Target, an HTH marR-type domain-containing protein: MPDASPVLPPRSLPSTSSAPVSPDVDVDPAAVVPPAGGWPGDPALGRMVEAFRLLQVRHARLLAHESATRGLNVTDTRFLVHLGATDGHATTPKQAGDQLELSTGAMTSLLDRLERRGLVERRPNPGDRRSILVRSTPAGLAVARGVGDTWAAVFGAAIAPADRTAVASAFEAIGASLDGHHRAVTAR

Starting design, a 92-residue minibinder: SERRENLEKLLKHLEEKLEEAEEQKEESDDDDDIEFDQELTIKIIDLVEEIDNYDLDIQFVGLNNAIGHDDIDAVISIIEAMIDLVRSMLAA

A model of the two together, with the target as the first chain:
Amino acid sequence: MPDASPVLPPRSLPSTSSAPVSPDVDVDPAAVVPPAGGWPGDPALGRMVEAFRLLQVRHARLLAHESATRGLNVTDTRFLVHLGATDGHATTPKQAGDQLELSTGAMTSLLDRLERRGLVERRPNPGDRRSILVRSTPAGLAVARGVGDTWAAVFGAAIAPADRTAVASAFEAIGASLDGHHRAVTAR
Amino acid sequence: SERRENLEKLLKHLEEKLEEAEEQKEESDDDDDIEFDQELTIKIIDLVEEIDNYDLDIQFVGLNNAIGHDDIDAVISIIEAMIDLVRSMLAA
Repeated sequence: MPDASPVLPPRSLPSTSSAPVSPDVDVDPAAVVPPAGGWPGDPALGRMVEAFRLLQVRHARLLAHESATRGLNVTDTRFLVHLGATDGHATTPKQAGDQLELSTGAMTSLLDRLERRGLVERRPNPGDRRSILVRSTPAGLAVARGVGDTWAAVFGAAIAPADRTAVASAFEAIGASLDGHHRAVTAR
Repeated sequence: SERRENLEKLLKHLEEKLEEAEEQKEESDDDDDIEFDQELTIKIIDLVEEIDNYDLDIQFVGLNNAIGHDDIDAVISIIEAMIDLVRSMLAA
């Protein structure tokens, strides 16, 4: 049960190395000074971190392939998928640029490119007439849906139905932990 | 070997991609869209996947990010770094 326990220090993952040493761990949640040694006593944690590291690059390769076969760059695809998942399939250029960490110029170029291809359209913002909404067209939604279907197929082949809720919960917990650590570091 | 053959193919395709990037940097027309050859791009992706080298994959992630930011100088620099990495792997 986590409490005010400190975060584990960063450490290089073993790549080809021998078995680690197992330290004793105090199970009392009222403790504790962080354990010395880190991951050598928990091979499953080391395995999880290594698997996550490799997952990220394998995800990136597949996303690049799915983008290229549609004549899109990766950032175009990321935008269309994000837009398809957004309520009303619409966003402002500022919100999207912040999410994708794009400069104003790169965001404008992206929108011009996607609008020219009929994948998005610019509309007046009914909530703020001084700004615009970018909305996905049916063709843009079809791209997002096709990419989503690929990911569903990949996950479905790897994870049996009975395990999917637990895996989803684990992904959500890891994401929240990453965000929490980031906020703690930047609050200093 | 099959791995060496894939590295040699990837090197050739990266050199072609570098040429494409340099041409786009030198182009004088006002077309805002910078497009790379789709078939060459797919060939590179497939070889990067087959080689399955982490350092090469990290450079490839960076390449896709630079393209998305319209940063042609970063694109050229990263392709050059990928070429150097592949040459190092071939020399090993």

The site was mostly helical. It ran from a basic patch on the target (R53, R58, R61), across small side chains (A64, A68, T69), to the loops at G71–N73 and E101–S103 and on to S109 and R113. The binder covered it with its second and third helices and nearby loops.

All structures and outcomes here were computed, by predicting each complex and scoring its interface, and none was measured. Each trial mutated the working design, the best one so far, and was compared with it.

## Trial 1: E49K, Y54K, D70Y

E49K, Y54K and D70Y gave a large predicted loss. Binder K49 stayed against target R61, while K54 abandoned target R53 and V57 for a salt bridge with E50. Binder Y70 exchanged a hydrogen bond to target S109 for one to R113 and rested on L102 and A106. The pose shifted, perhaps because the added positive charge suited the basic patch poorly.

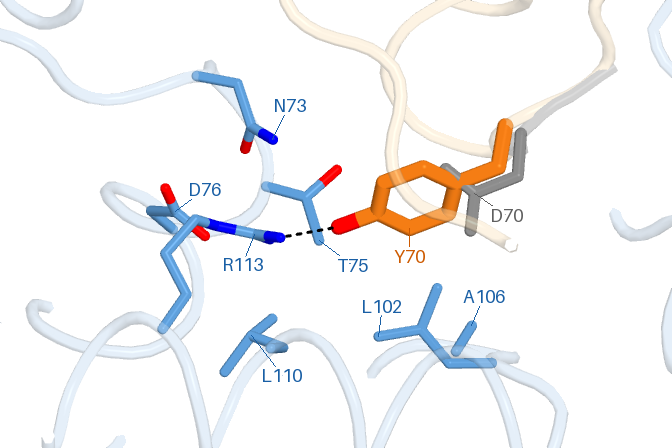
D70Y near target L102, A106 and R113, with the old binder laid onto the new pose, the old side chain gray, the new one orange and target residues blue. These views use one predicted model apiece and draw its polar contacts as dashes; the text goes by what most predictions agree on, which may be fewer bonds.

## Trial 2: D46A, D52S, F60L

With D46A, D52S and F60L, computed binding went down sharply. Binder D46 had only grazed target H65, but D52 had formed salt bridges with target R58 and R61, and F60 had covered target A64. The variant could not be placed reliably, so its contacts were unknown, though serine cannot supply aspartate's charge.

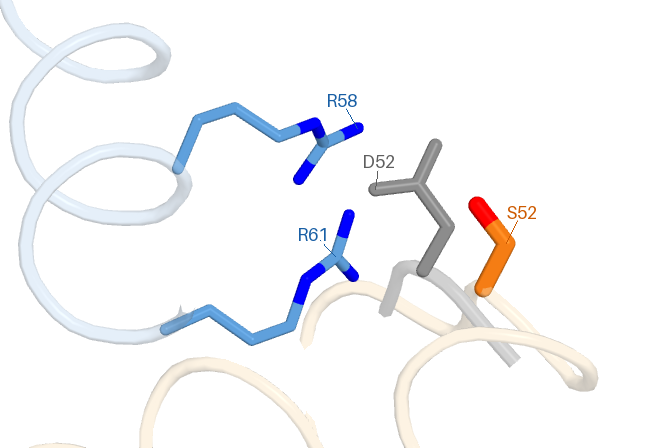
D52S beside target R58 and R61.

## Trial 3: I42N, D57L, G68L

The combination I42N, D57L and G68L scored far below the working design. No dependable pose emerged. It removed the nonpolar side chain lying on target A68 and T69 and an acid paired with target R61. Leucine may also have crowded the space where binder G68 had skimmed target N73, T75, L102 and A106.

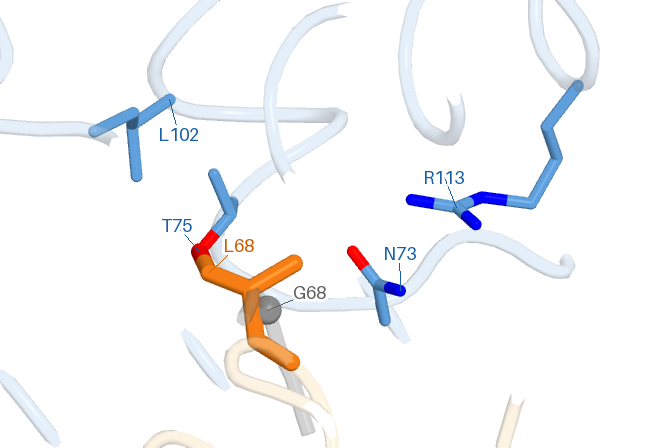
G68L among target N73, T75, L102 and R113.

## Trial 4: V48Y, Y54F, N64G

V48Y, Y54F and N64G were together predicted to be very harmful. Beforehand, binder V48 had brushed target R61, Y54 had lain against target R53 and V57, and N64 had met target V74. The new arrangement was too uncertain to interpret. Added bulk, a missing hydroxyl and a helix loosened by glycine were all possible causes.

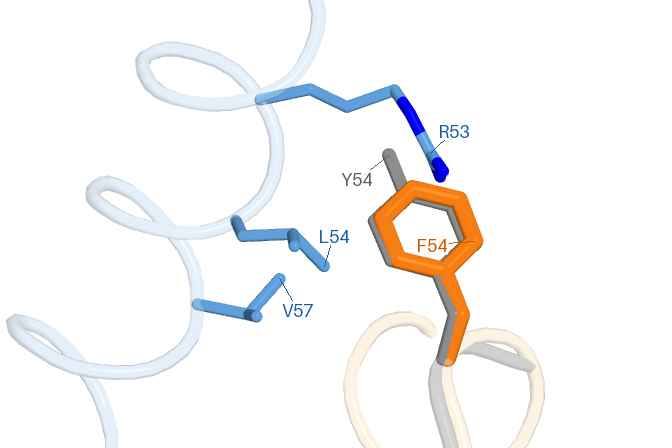
Y54F, laid onto the earlier pose, with target R53, L54 and V57.

## Trial 5: I42E, D52E, D70V

A large predicted loss followed I42E, D52E and D70V, and the complex could not be modelled with confidence. Binder position 42, formerly against target A68 and T69, became charged, while V70 lacked the group that had hydrogen bonded to target S109. D52E kept the charge that had paired with the target arginines but lengthened its reach.

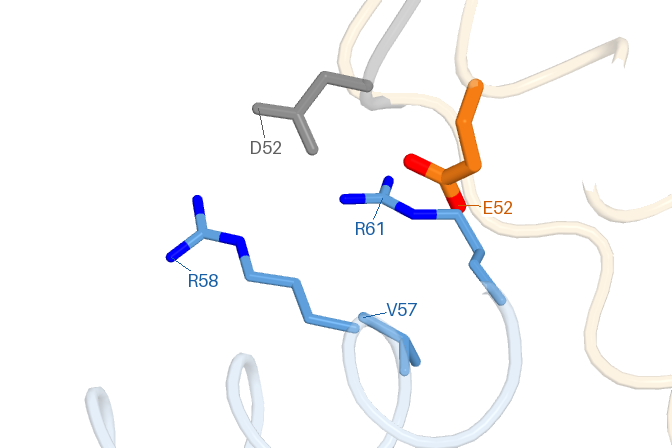
D52E, laid onto the earlier pose, near target V57, R58 and R61.

## Trial 6: I34V, N65Q, H69N

Computed binding went up with I34V, N65Q and H69N. Binder position 34 made no lasting contact in either form. N65 had made none either, but the longer Q65 reached target R78 with a hydrogen bond. Binder N69 kept histidine's contact with target L102 and its bond to the E101 backbone, and added bonds to S103, including its backbone. Binder D33 also gained a bond to target S109.

Amides both donate and accept hydrogen bonds, which plausibly suited this polar edge, although no mutation was tested alone. All three entered the working design.

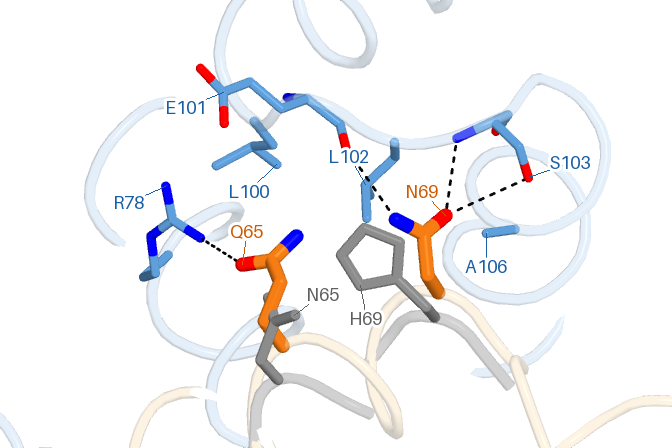
H69N and N65Q with target R78, E101, L102 and S103.

## Trial 7: F36V, Q38H, D57E

F36V, Q38H and D57E were predicted to be harmless, scoring about level with the working design. Binder Q38 had hydrogen bonded to the backbone of target A68 and T69; H38 bonded to that of G71 and lay against A68, G71 and L72. Binder V36 just reached target N73, and E57 preserved the salt bridge to target R61. Contacts added elsewhere brought no net advantage, and the mutations were not kept.

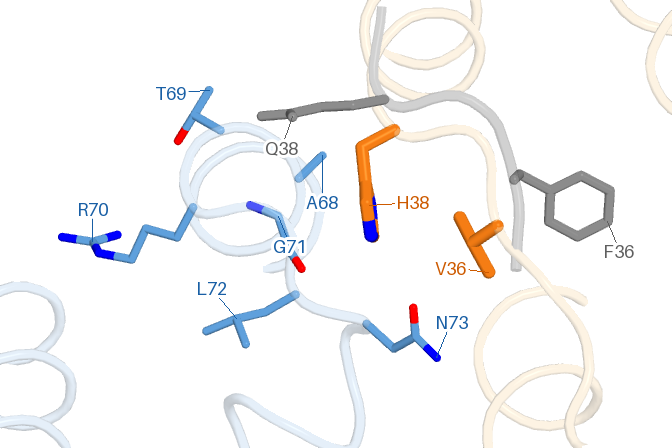
Q38H and F36V beside the target stretch from A68 to N73.

## Trial 8: E35G, E49D, Q65Y

The variant with E35G, E49D and Q65Y scored far below the working design. Binder D49 gained a salt bridge with target R61, but Y65 lost glutamine's hydrogen bond to target R78 and only skimmed E101. G35 gave up a faint contact with target R113, and binder N69 no longer rested on target L102. These losses may have outweighed the new charge pair.

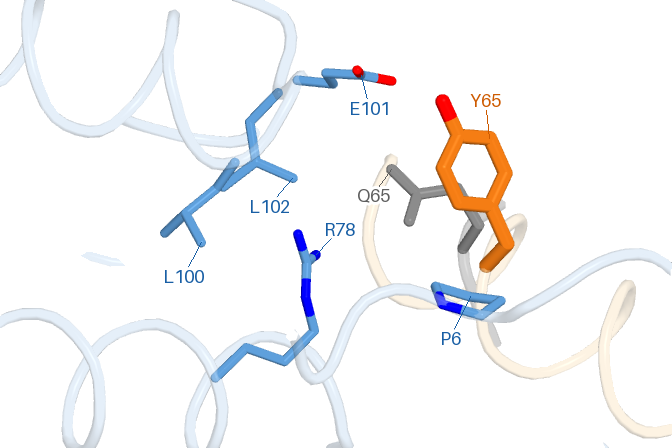
Q65Y near target R78, L100, E101 and L102.

## Trial 9: Q38E, F60K, N64T

Q38E, F60K and N64T sent computed binding steeply down, leaving no trustworthy pose. Glutamate lacks the amide hydrogens that binder Q38 probably offered to the backbone of target A68 and T69. Lysine brought charge to a position that had covered target A64, and threonine, a poor helix former, replaced the asparagine beside target V74. Any of these could have contributed.

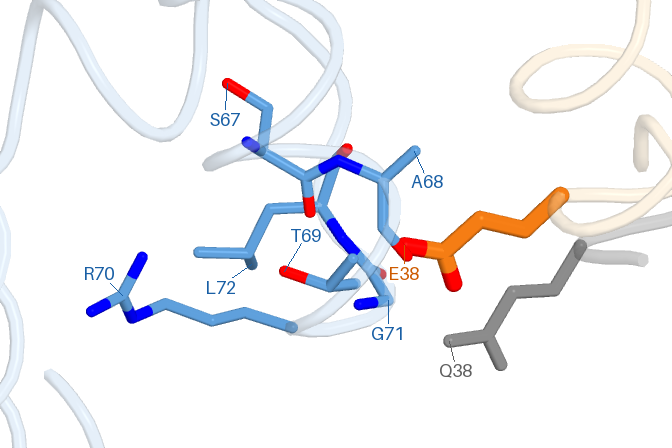
Q38E, laid onto the earlier pose, with target A68, T69 and G71.

## Trial 10: E35F, N64D, I67V

E35F, N64D and I67V produced a predicted loss. Binder F35 lost a marginal contact with target R113, yet D64 still met target V74, V67 sat more fully against target N73, and D46 gained a hydrogen bond to target H65. The contacts did not explain the result.

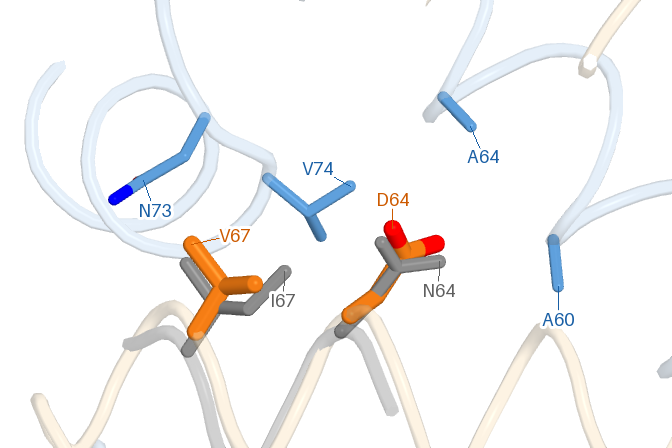
N64D and I67V near target N73 and V74.

## Trial 11: E49A, D55E, D57E

As a set, E49A, D55E and D57E were predicted to be strongly harmful. Binder A49 still touched target R61, and position 55 remained without a stable partner. Binder E57 kept its salt bridge to R61 but no longer lay against it, and D33 lost its bond to target S109. D57E had been tolerated in trial 7, so the missing acid at position 49 was a reasonable suspect, though an unproven one.

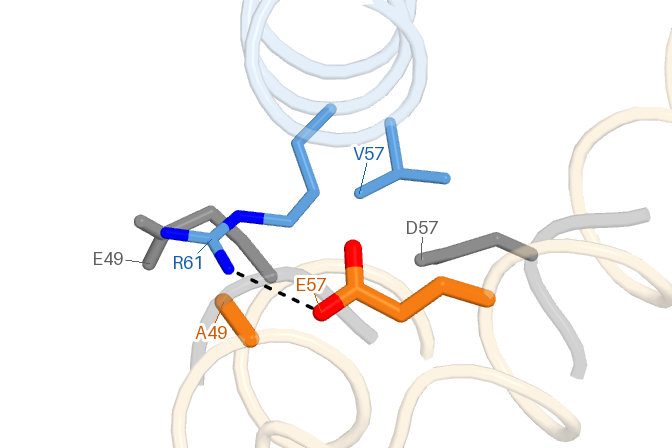
D57E and E49A beside target V57 and R61.

## Trial 12: F36V, Q38H, I45V

F36V, Q38H and I45V gave a predicted gain. Binder H38 again replaced glutamine's backbone bonds with one to target G71, and now lay along A68, G71, L72 and N73. V36 lightly met target N73, where phenylalanine had made no steady contact. The smaller V45 stayed on target H65 and traded A64 for R61. Binder T41 settled on target A68 and Q65 bonded to the target E101 backbone, although D33 lost its bond to target S109.

Trial 7 had shared F36V and Q38H and the new T41 and Q65 contacts without improving. The difference could therefore reflect V45, the retention of binder D57, or both. All three mutations joined the working design.

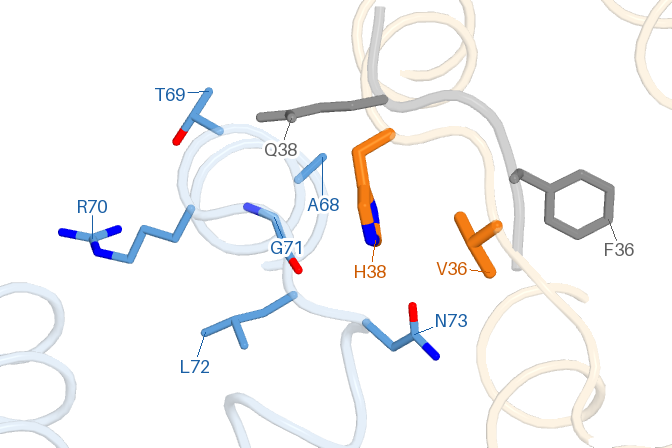
Q38H and F36V with target A68, G71, L72 and N73.

## Trial 13: D52W, V61T, N69T

Computed binding dropped a long way with D52W, V61T and N69T. Binder W52 leaned on target R58, but the salt bridges to R58 and R61 were gone. T69 lost the backbone bonds to target E101 and S103 and merely grazed T75, while T61 made fuller contact with target A60. The pose moved, possibly because polar anchors had gone at both ends of the interface.

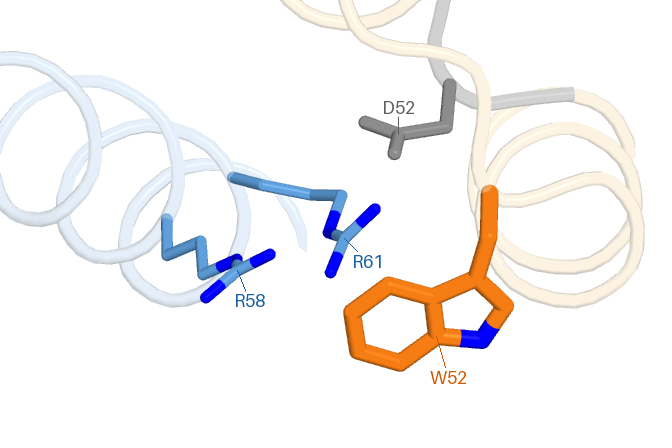
D52W beside target R58 and R61.

## Trial 14: D52Y, Y54K, F60Y

D52Y, Y54K and F60Y scored far below the working design. Binder Y52 touched target L54 in place of bridging R58 and R61, K54 lost tyrosine's contacts with target R53 and V57, and Y60 scarcely reached target A64. The binder shifted, which suggested that the original mix of charge and aromatic packing had helped to position it.

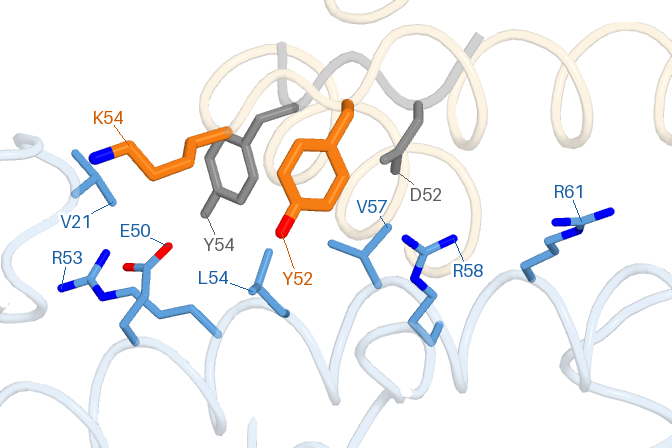
Y54K and D52Y among target R53, L54, V57, R58 and R61.

## Trial 15: I42M, D46N, D70P

I42M, D46N and D70P brought a large predicted loss. Binder M42 kept isoleucine's partners, target A68 and T69, and position 46 stayed at the fringe of target H65. P70 touched target A106 but could not form aspartate's hydrogen bond to S109. In the altered pose, binder H38 and T41 came off target A68, so the cost may have spread beyond the mutated positions.

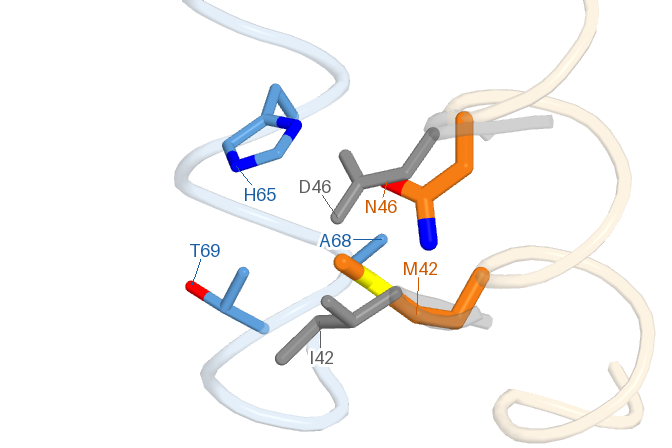
I42M and D46N near target H65, A68 and T69.

## Trial 16: D33E, F60I, G68L

D33E, F60I and G68L were predicted to be very harmful, and the binder's placement was unresolved. The mutations lengthened the acid paired with target R113, removed the ring over target A64, and enlarged a glycine close to target T75, L102 and A106. As in trial 3, crowding by leucine was plausible but was not tested separately.

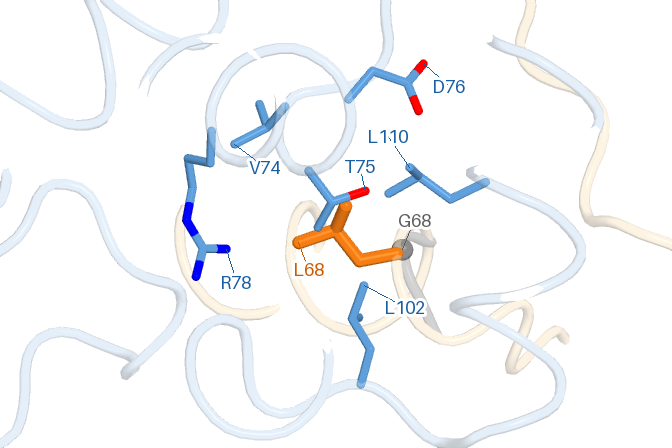
G68L, laid onto the earlier pose, among target T75, R78 and L102.

## The final design

The best design was that of trial 12, which scored far above the start and carried I34V, F36V, Q38H, I45V, N65Q and H69N. Its interface was predicted with confidence.

Final sequence: SERRENLEKLLKHLEEKLEEAEEQKEESDDDDDVEVDHELTIKIVDLVEEIDNYDLDIQFVGLNQAIGNDDIDAVISIIEAMIDLVRSMLAA

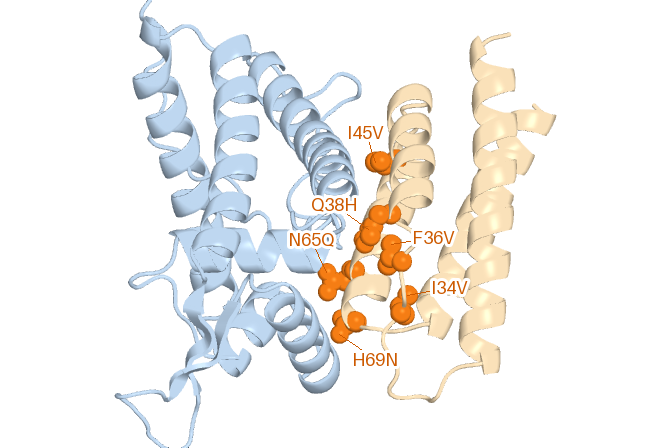
The final complex, with the target pale blue, the binder pale orange and side chains that differ from the start as orange spheres.

## What the predictions favored

Because mutations came in groups, preferences at single positions remained inferences. At the target's basic patch, the predictions favored acids at binder positions 49, 52 and 57, with binder Y54 against target R53 and V57. Across the middle, they favored nonpolar side chains: binder F60 over target A64, I42 over target A68 and T69, and V45 against target R61 and H65.

Around the target loops, they favored hydrogen bonding groups: binder H38 for the target G71 backbone, the amides Q65 and N69 for target R78 and L100–S103, and D70 for target S109. The changes to avoid, each seen repeatedly in large predicted losses, were replacing binder I42, E49, D52, Y54, F60 or D70, and putting a bulky leucine in place of G68.